Interviewer: The starting design is a 119-residue nanobody against a DUF952 domain-containing protein from Rhodococcus.

Target: MNECIFHVALADDWEGAQRFGEYEGSTRAKTLDQVGFVHAATAGDLEHVLATVYGDLRLPLVVVVVDQDALLAAGVSIRWDERNPSPPGADTRVHRILGAIPLDPDIVLDVLPIEEVGGEWLVPDVSAYTLRDTSR

Nanobody: QVQLQESGGGLVQAGGSLRLSCAASERIYSFNSMGWYRQAPGKEREFVATIRSDGNTYYADSVKGRFTISRDNAKNTVYLQMNSLKPEDTAVYYCAALEIDDEDIYFYWGQGTQVTVSS

The predicted pose of the binder on its target:
Amino acid sequence: MNECIFHVALADDWEGAQRFGEYEGSTRAKTLDQVGFVHAATAGDLEHVLATVYGDLRLPLVVVVVDQDALLAAGVSIRWDERNPSPPGADTRVHRILGAIPLDPDIVLDVLPIEEVGGEWLVPDVSAYTLRDTSR
Amino acid sequence: QVQLQESGGGLVQAGGSLRLSCAASERIYSFNSMGWYRQAPGKEREFVATIRSDGNTYYADSVKGRFTISRDNAKNTVYLQMNSLKPEDTAVYYCAALEIDDEDIYFYWGQGTQVTVSS
């Protein structure tokens, strides 16, 4: 198992996806069809993405925890931002999921509410999903 | 082509202060945010602080109350004032800019500046 990736979704859009068995949202209120992909962050970037992309948004948000290997096995491709490489010792920071996210519990491992306190989004505890599984 | 250049790193004793600077080749208000990450040896890179184009600031819990991010639009420069430094703040500090362009998210990185806090 490789590292999980994290998508920030409007809670209403995620709830709506339950009716169809897959999620077709993207950044803020945009859709997969409008953007061409679903954005996902690493755990380390989640706070910066929340602050920058969602800092002025006051609608309920959730973090969707996605298992990359399971998503790939389901036939959904993932690409990386190649414009400016990450600093040494880091992978690309922005994942582009090139298709809808199936609402399969092997793919979507958790959906965590994001609390707003004092005008800031508080990153939920995702530490259970940041460990690499090297025991294969 | 976006270029970010950090300066102001160095060696400082615990309890001391440093001010980092990041000069940008483009007007800094053109980015949706600019900020700082750090990476200590053997650890993952971590978010430190960012300032949005609207002036709002955000800090990691580990630095809140000790570090202050600010900007000077006329000089195209973002600053990180680091006070009450601890040995665990030792890291390479990277300036980062985040741009949202055509609904895509892009990060731009500086080359890094070393901060070493001695006990």

How does it sit on the target?

Designer: It has no reliably predicted placement, so its contacts are unknown. All structures and binding outcomes here are computed, not measured. Numbering runs sequentially along each chain. Each step makes replacements in the nanobody's parent sequence, meaning the best design so far.

Interviewer: What would you expect from Y to F at position 58 with I to F at position 105?

Designer: Probably weaker binding. These sit in the binding loops CDR2 and CDR3, respectively. One loses a hydroxyl and the other gains a ring, but their effects cannot be separated.

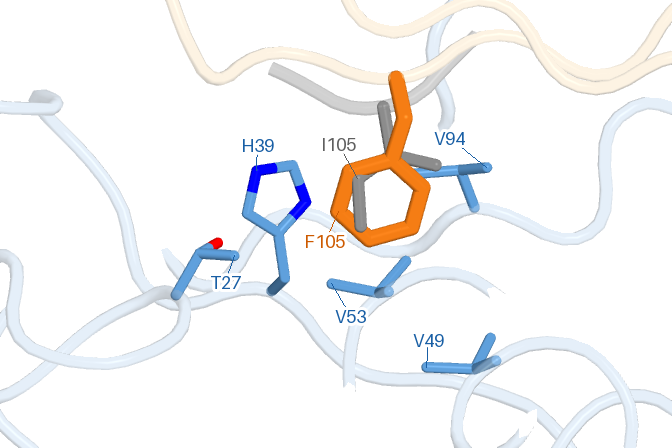
I to F at position 105, with the old side chain gray, the new one orange, and target T27, H39, V49, V53 and V94 blue. In every panel, a dashed line is a polar contact in that particular model; some don't hold up in repeat predictions, and the text doesn't count them.

Interviewer: What's the likely effect of Y to V at position 58?

Designer: Likely a loss in binding. A short, branched side chain replaces the aromatic ring, and the placement stays uncertain.

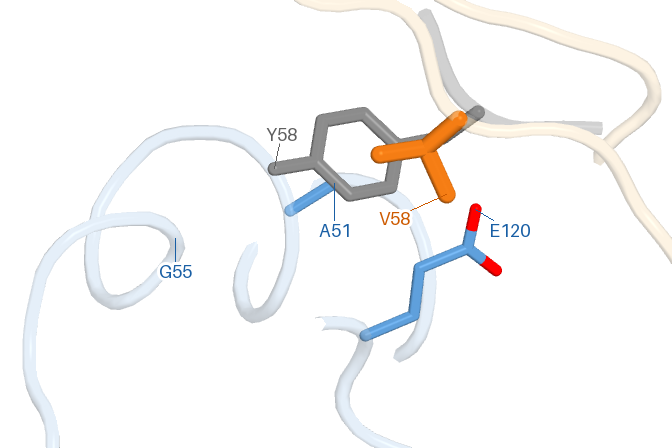
Y to V at position 58, with target A51, G55 and E120.

Interviewer: Imagine Y to F at position 58 with I to V at position 105. How would affinity compare?

Designer: Lower than the parent sequence's, by prediction. Both side chains get slightly smaller, but no dependable structure shows which matters.

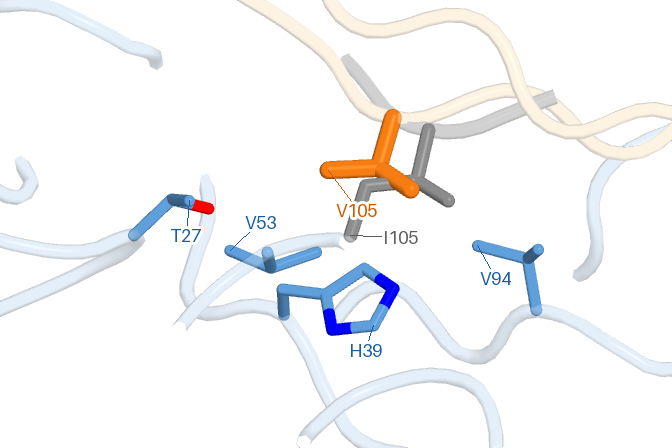
I to V at position 105, with target T27, H39, V53 and V94.

Interviewer: What should S to A at position 33 do to binding?

Designer: Probably weaken it. This removes a hydroxyl from CDR1, though no partner for it can be assigned in this design.

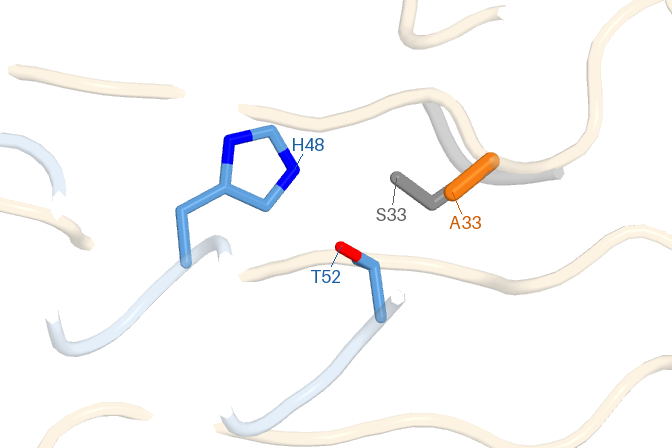
S to A at position 33, with target H48 and T52.

Interviewer: What's the likely effect of Y to E at position 106?

Designer: Likely a loss. CDR3 trades a ring for a negative charge, again without a placement firm enough to explain the result.

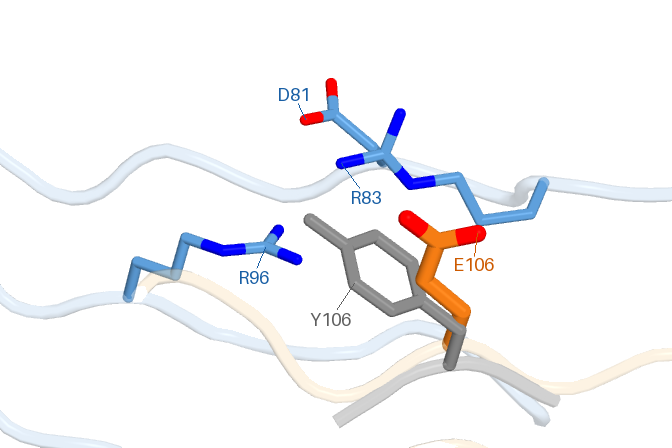
Y to E at position 106, with target D81, R83 and R96.

Interviewer: How would a version with Y to A at position 58 compare?

Designer: Lower predicted affinity. Most of the side chain goes, and the contacts remain unresolved. The starting design is still the parent sequence.

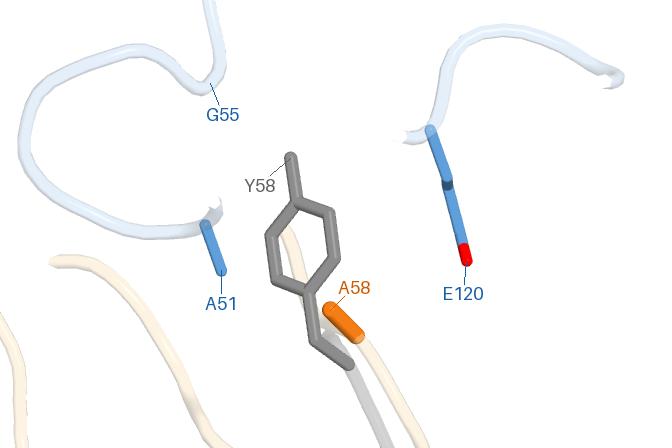
Y to A at position 58, with target A51, G55 and E120.

Interviewer: What would you expect Y to F at position 59 to do?

Designer: Probably strengthen binding, so it is carried forward. The nanobody now has a defined position on the target. Yet F59, in CDR2, only grazes target E47, so its contacts do not explain why losing the hydroxyl helps.

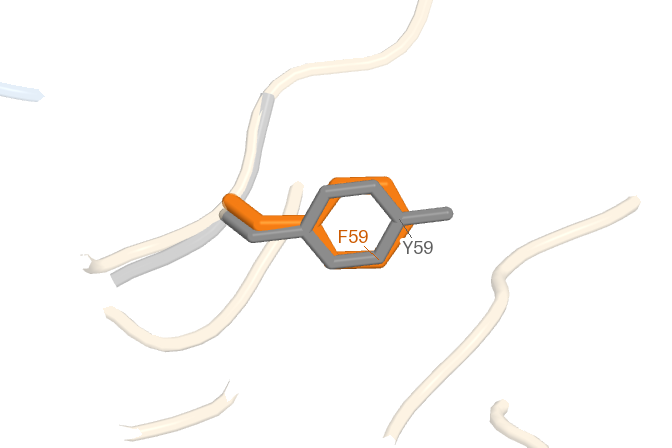
Y to F at position 59, with no target residue near enough to draw.

Interviewer: What's the likely effect of L to T at position 98?

Designer: Likely a large loss. L98 in CDR3 rests against target H48, V49 and T52, and with threonine the placement becomes uncertain. A shorter, more polar side chain presumably cannot cover that patch.

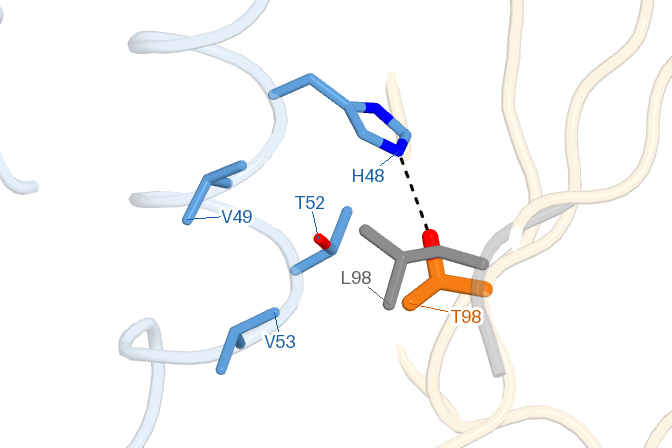
L to T at position 98, with target H48, V49, T52 and V53.

Interviewer: Imagine S to A at position 33 again, now with F59 present. How does it compare?

Designer: Much lower predicted affinity. In this parent sequence, S33 hydrogen-bonds to target H48 and T52 and lies against T52. The alanine variant has no settled placement, plausibly because those bonds need the hydroxyl.

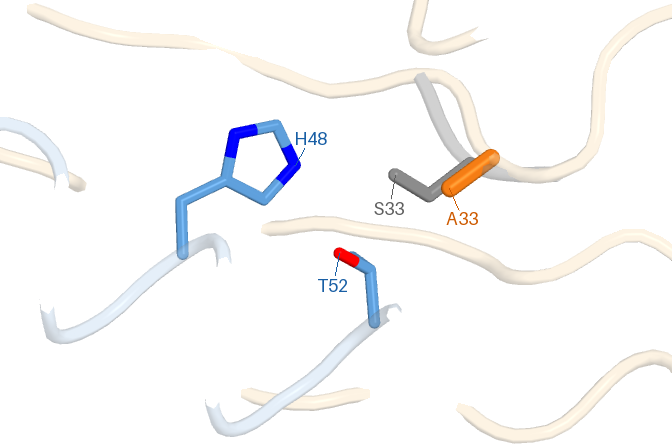
S to A at position 33, with target H48 and T52.

Interviewer: What should D to S at position 101 do to binding?

Designer: Probably weaken it greatly. D101 in CDR3 forms a salt bridge with target R83. Neutral serine cannot supply that charge pairing, which may be why the variant loses its defined position.

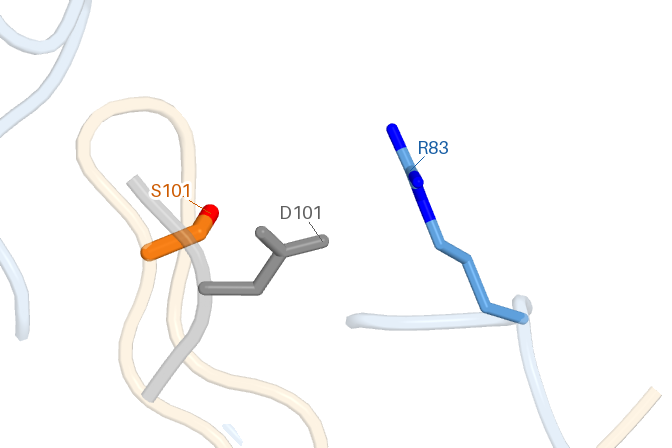
D to S at position 101, with target R83.

Interviewer: What's the likely effect of S to E at position 33?

Designer: Likely a large loss, with no reliable placement. Glutamate can accept hydrogen bonds, but is probably too long for serine's place beside target H48 and T52. Together with alanine, it suggests this site needs both small size and a hydroxyl.

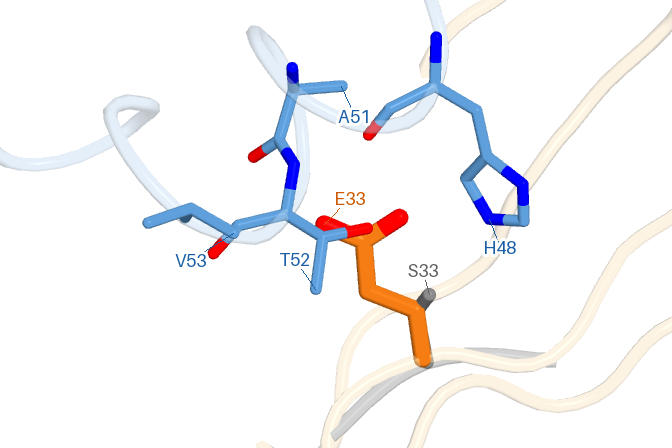
S to E at position 33, overlaid on the parent sequence's pose, with target H48, A51, T52 and V53.

Interviewer: Suppose the only replacement is Y to I at position 106. How would affinity compare?

Designer: It is predicted to be higher, and I106 joins the parent sequence. Tyrosine lies against target D81 and R83 and hydrogen-bonds to R83, while isoleucine keeps only the packing against R83.

The surroundings shift too. Target R83 gives up salt bridges with binder E99 and D101 for one with D104. Binder F107 leaves target H48 and gains a backbone hydrogen bond to N84, and framework R45 meets target A90. The benefit may come from this rearrangement.

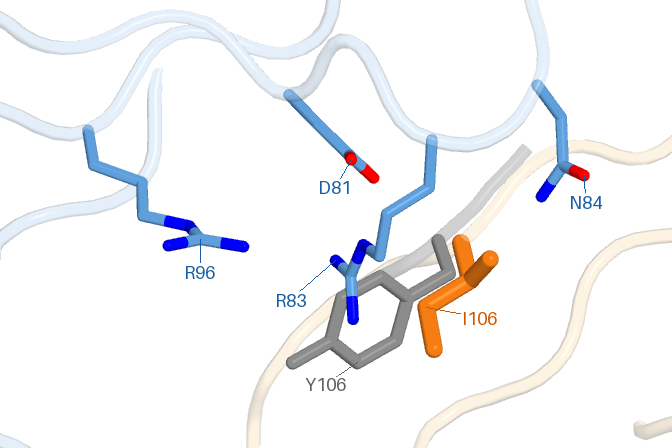
Y to I at position 106, with target D81, R83, N84 and R96.

Interviewer: What would you expect from E to Q at position 103?

Designer: Probably weaker binding. E103 in CDR3 sits against target K30 and V35, whereas glutamine only brushes V35, F37 and H39. It may give up useful contact near the positive lysine while still taking up as much room.

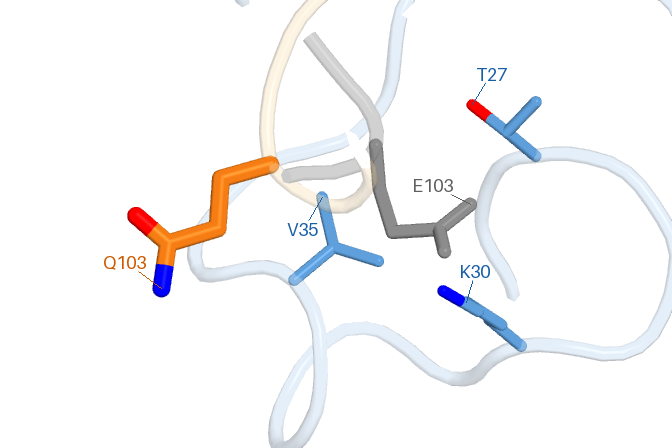
E to Q at position 103, with target T27, K30 and V35.

Interviewer: What's the likely effect of I to R at position 106 with F to Y at position 107?

Designer: Likely a large loss. Arginine keeps isoleucine's contact with target R83 but brings two positive charges together. F107 contacts target D45, V49 and V94, while tyrosine exchanges V49 for H48 and loses the backbone bond to N84. Binder R52 gains packing against target T52. Repulsion or the displaced ring could be responsible, and this step isolates neither.

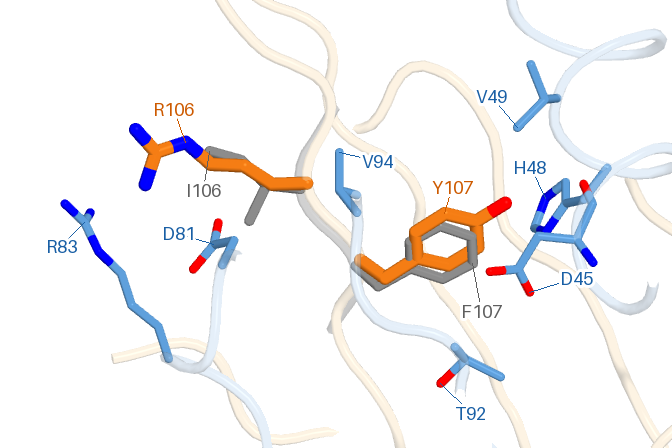
I to R at position 106 and F to Y at position 107, with target residues including D45, H48, V49, R83 and V94.

Interviewer: Imagine Y to H at position 58 with E to G at position 103. How would affinity compare?

Designer: Much higher by prediction, and both are carried forward. Y58 lies against target A51 and E120. Histidine keeps A51, adds packing against E47, and hydrogen-bonds to both E47 and E120. Glycine gives up glutamate's contacts with target K30 and V35, but its backbone hydrogen-bonds to T27 and H39.

Binder D104 also gains a hydrogen bond to target H39. Binder R52 moves its hydrogen bond from the backbone of target T52 to that of G55, and now leans on T52. Histidine plausibly suits the acidic pair, and glycine may let CDR3 approach more closely, but neither can take the credit alone.

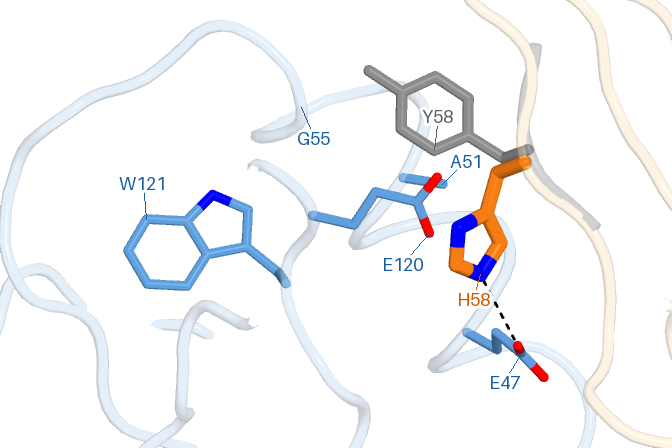
Y to H at position 58, with target E47, A51, G55, E120 and W121.

Interviewer: What should I to E at position 105 do to binding?

Designer: Probably weaken it greatly. I105 nestles against target H39, V53 and V94, with a backbone hydrogen bond to H39. The glutamate variant cannot be placed reliably, perhaps because burying a charge beside two valines is costly.

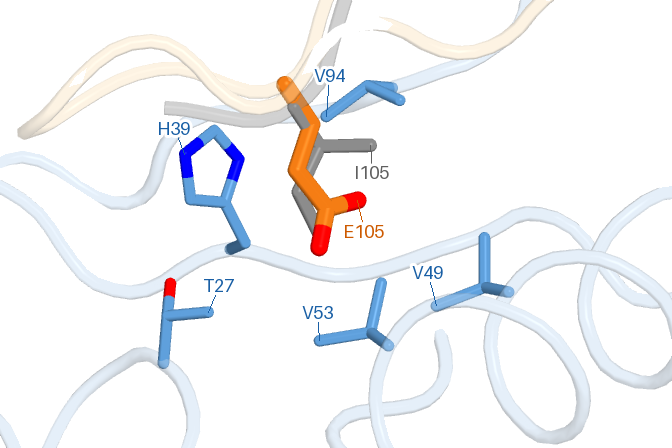
I to E at position 105, overlaid on the parent sequence's pose, with target T27, H39, V49, V53 and V94.

Interviewer: What's the likely effect of F to T at position 107?

Designer: Likely a loss. Threonine keeps the backbone bond to target N84 but loses the ring's packing against D45, V49 and V94, which suggests that the side chain itself contributes.

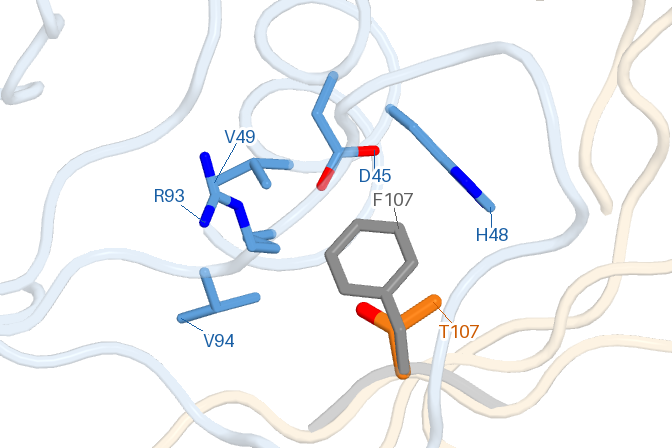
F to T at position 107, with target D45, H48, V49, R93 and V94.

Interviewer: Which design ranks highest overall?

Designer: The one with Y to H at position 58, Y to F at position 59, E to G at position 103 and Y to I at position 106. Its predicted binding is far better than the starting design's, and its interface is modelled with confidence.

Sequence: QVQLQESGGGLVQAGGSLRLSCAASERIYSFNSMGWYRQAPGKEREFVATIRSDGNTHFADSVKGRFTISRDNAKNTVYLQMNSLKPEDTAVYYCAALEIDDGDIIFYWGQGTQVTVSS

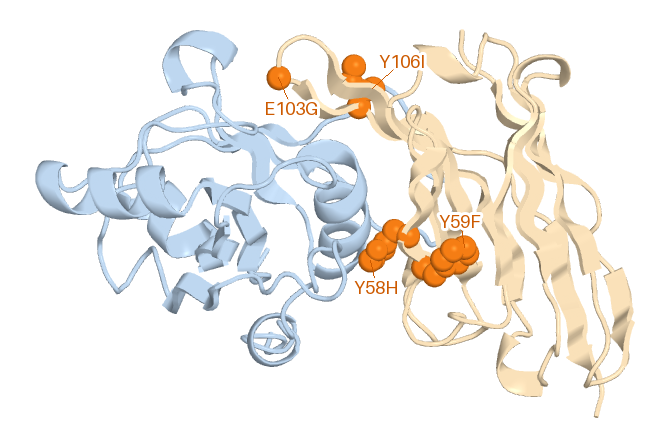
The whole final complex, with the target pale blue, the binder pale orange and side chains that differ from the start as orange spheres.

Interviewer: What does this target want from a binder?

Designer: The predictions favor a mix of hydrogen bonds and nonpolar packing along the target helix that carries H48 and T52. Binder S33, Y37 and T50 all offer hydroxyls to H48, while L98 covers H48, V49 and T52. Hydrophobic I105 and aromatic F107 span from the helix's valines to target V94.

Around that core, they favor acidic side chains facing the target's basic ones, with binder D102 at K30 and D104 at R83 and R96. Histidine at 58, bonding to two target glutamates, and glycine at 103, bonding through its backbone, are favored as a pair. Isoleucine is preferred to tyrosine at 106, as is phenylalanine at 59, though the reason at 59 is unclear.

They disfavor removing the hydroxyl or adding a long acid at 33, shrinking 98 or 107 to threonine, and putting a negative charge at 105. Charge at 106 also looks unfavorable, although the evidence for arginine comes only from a paired replacement.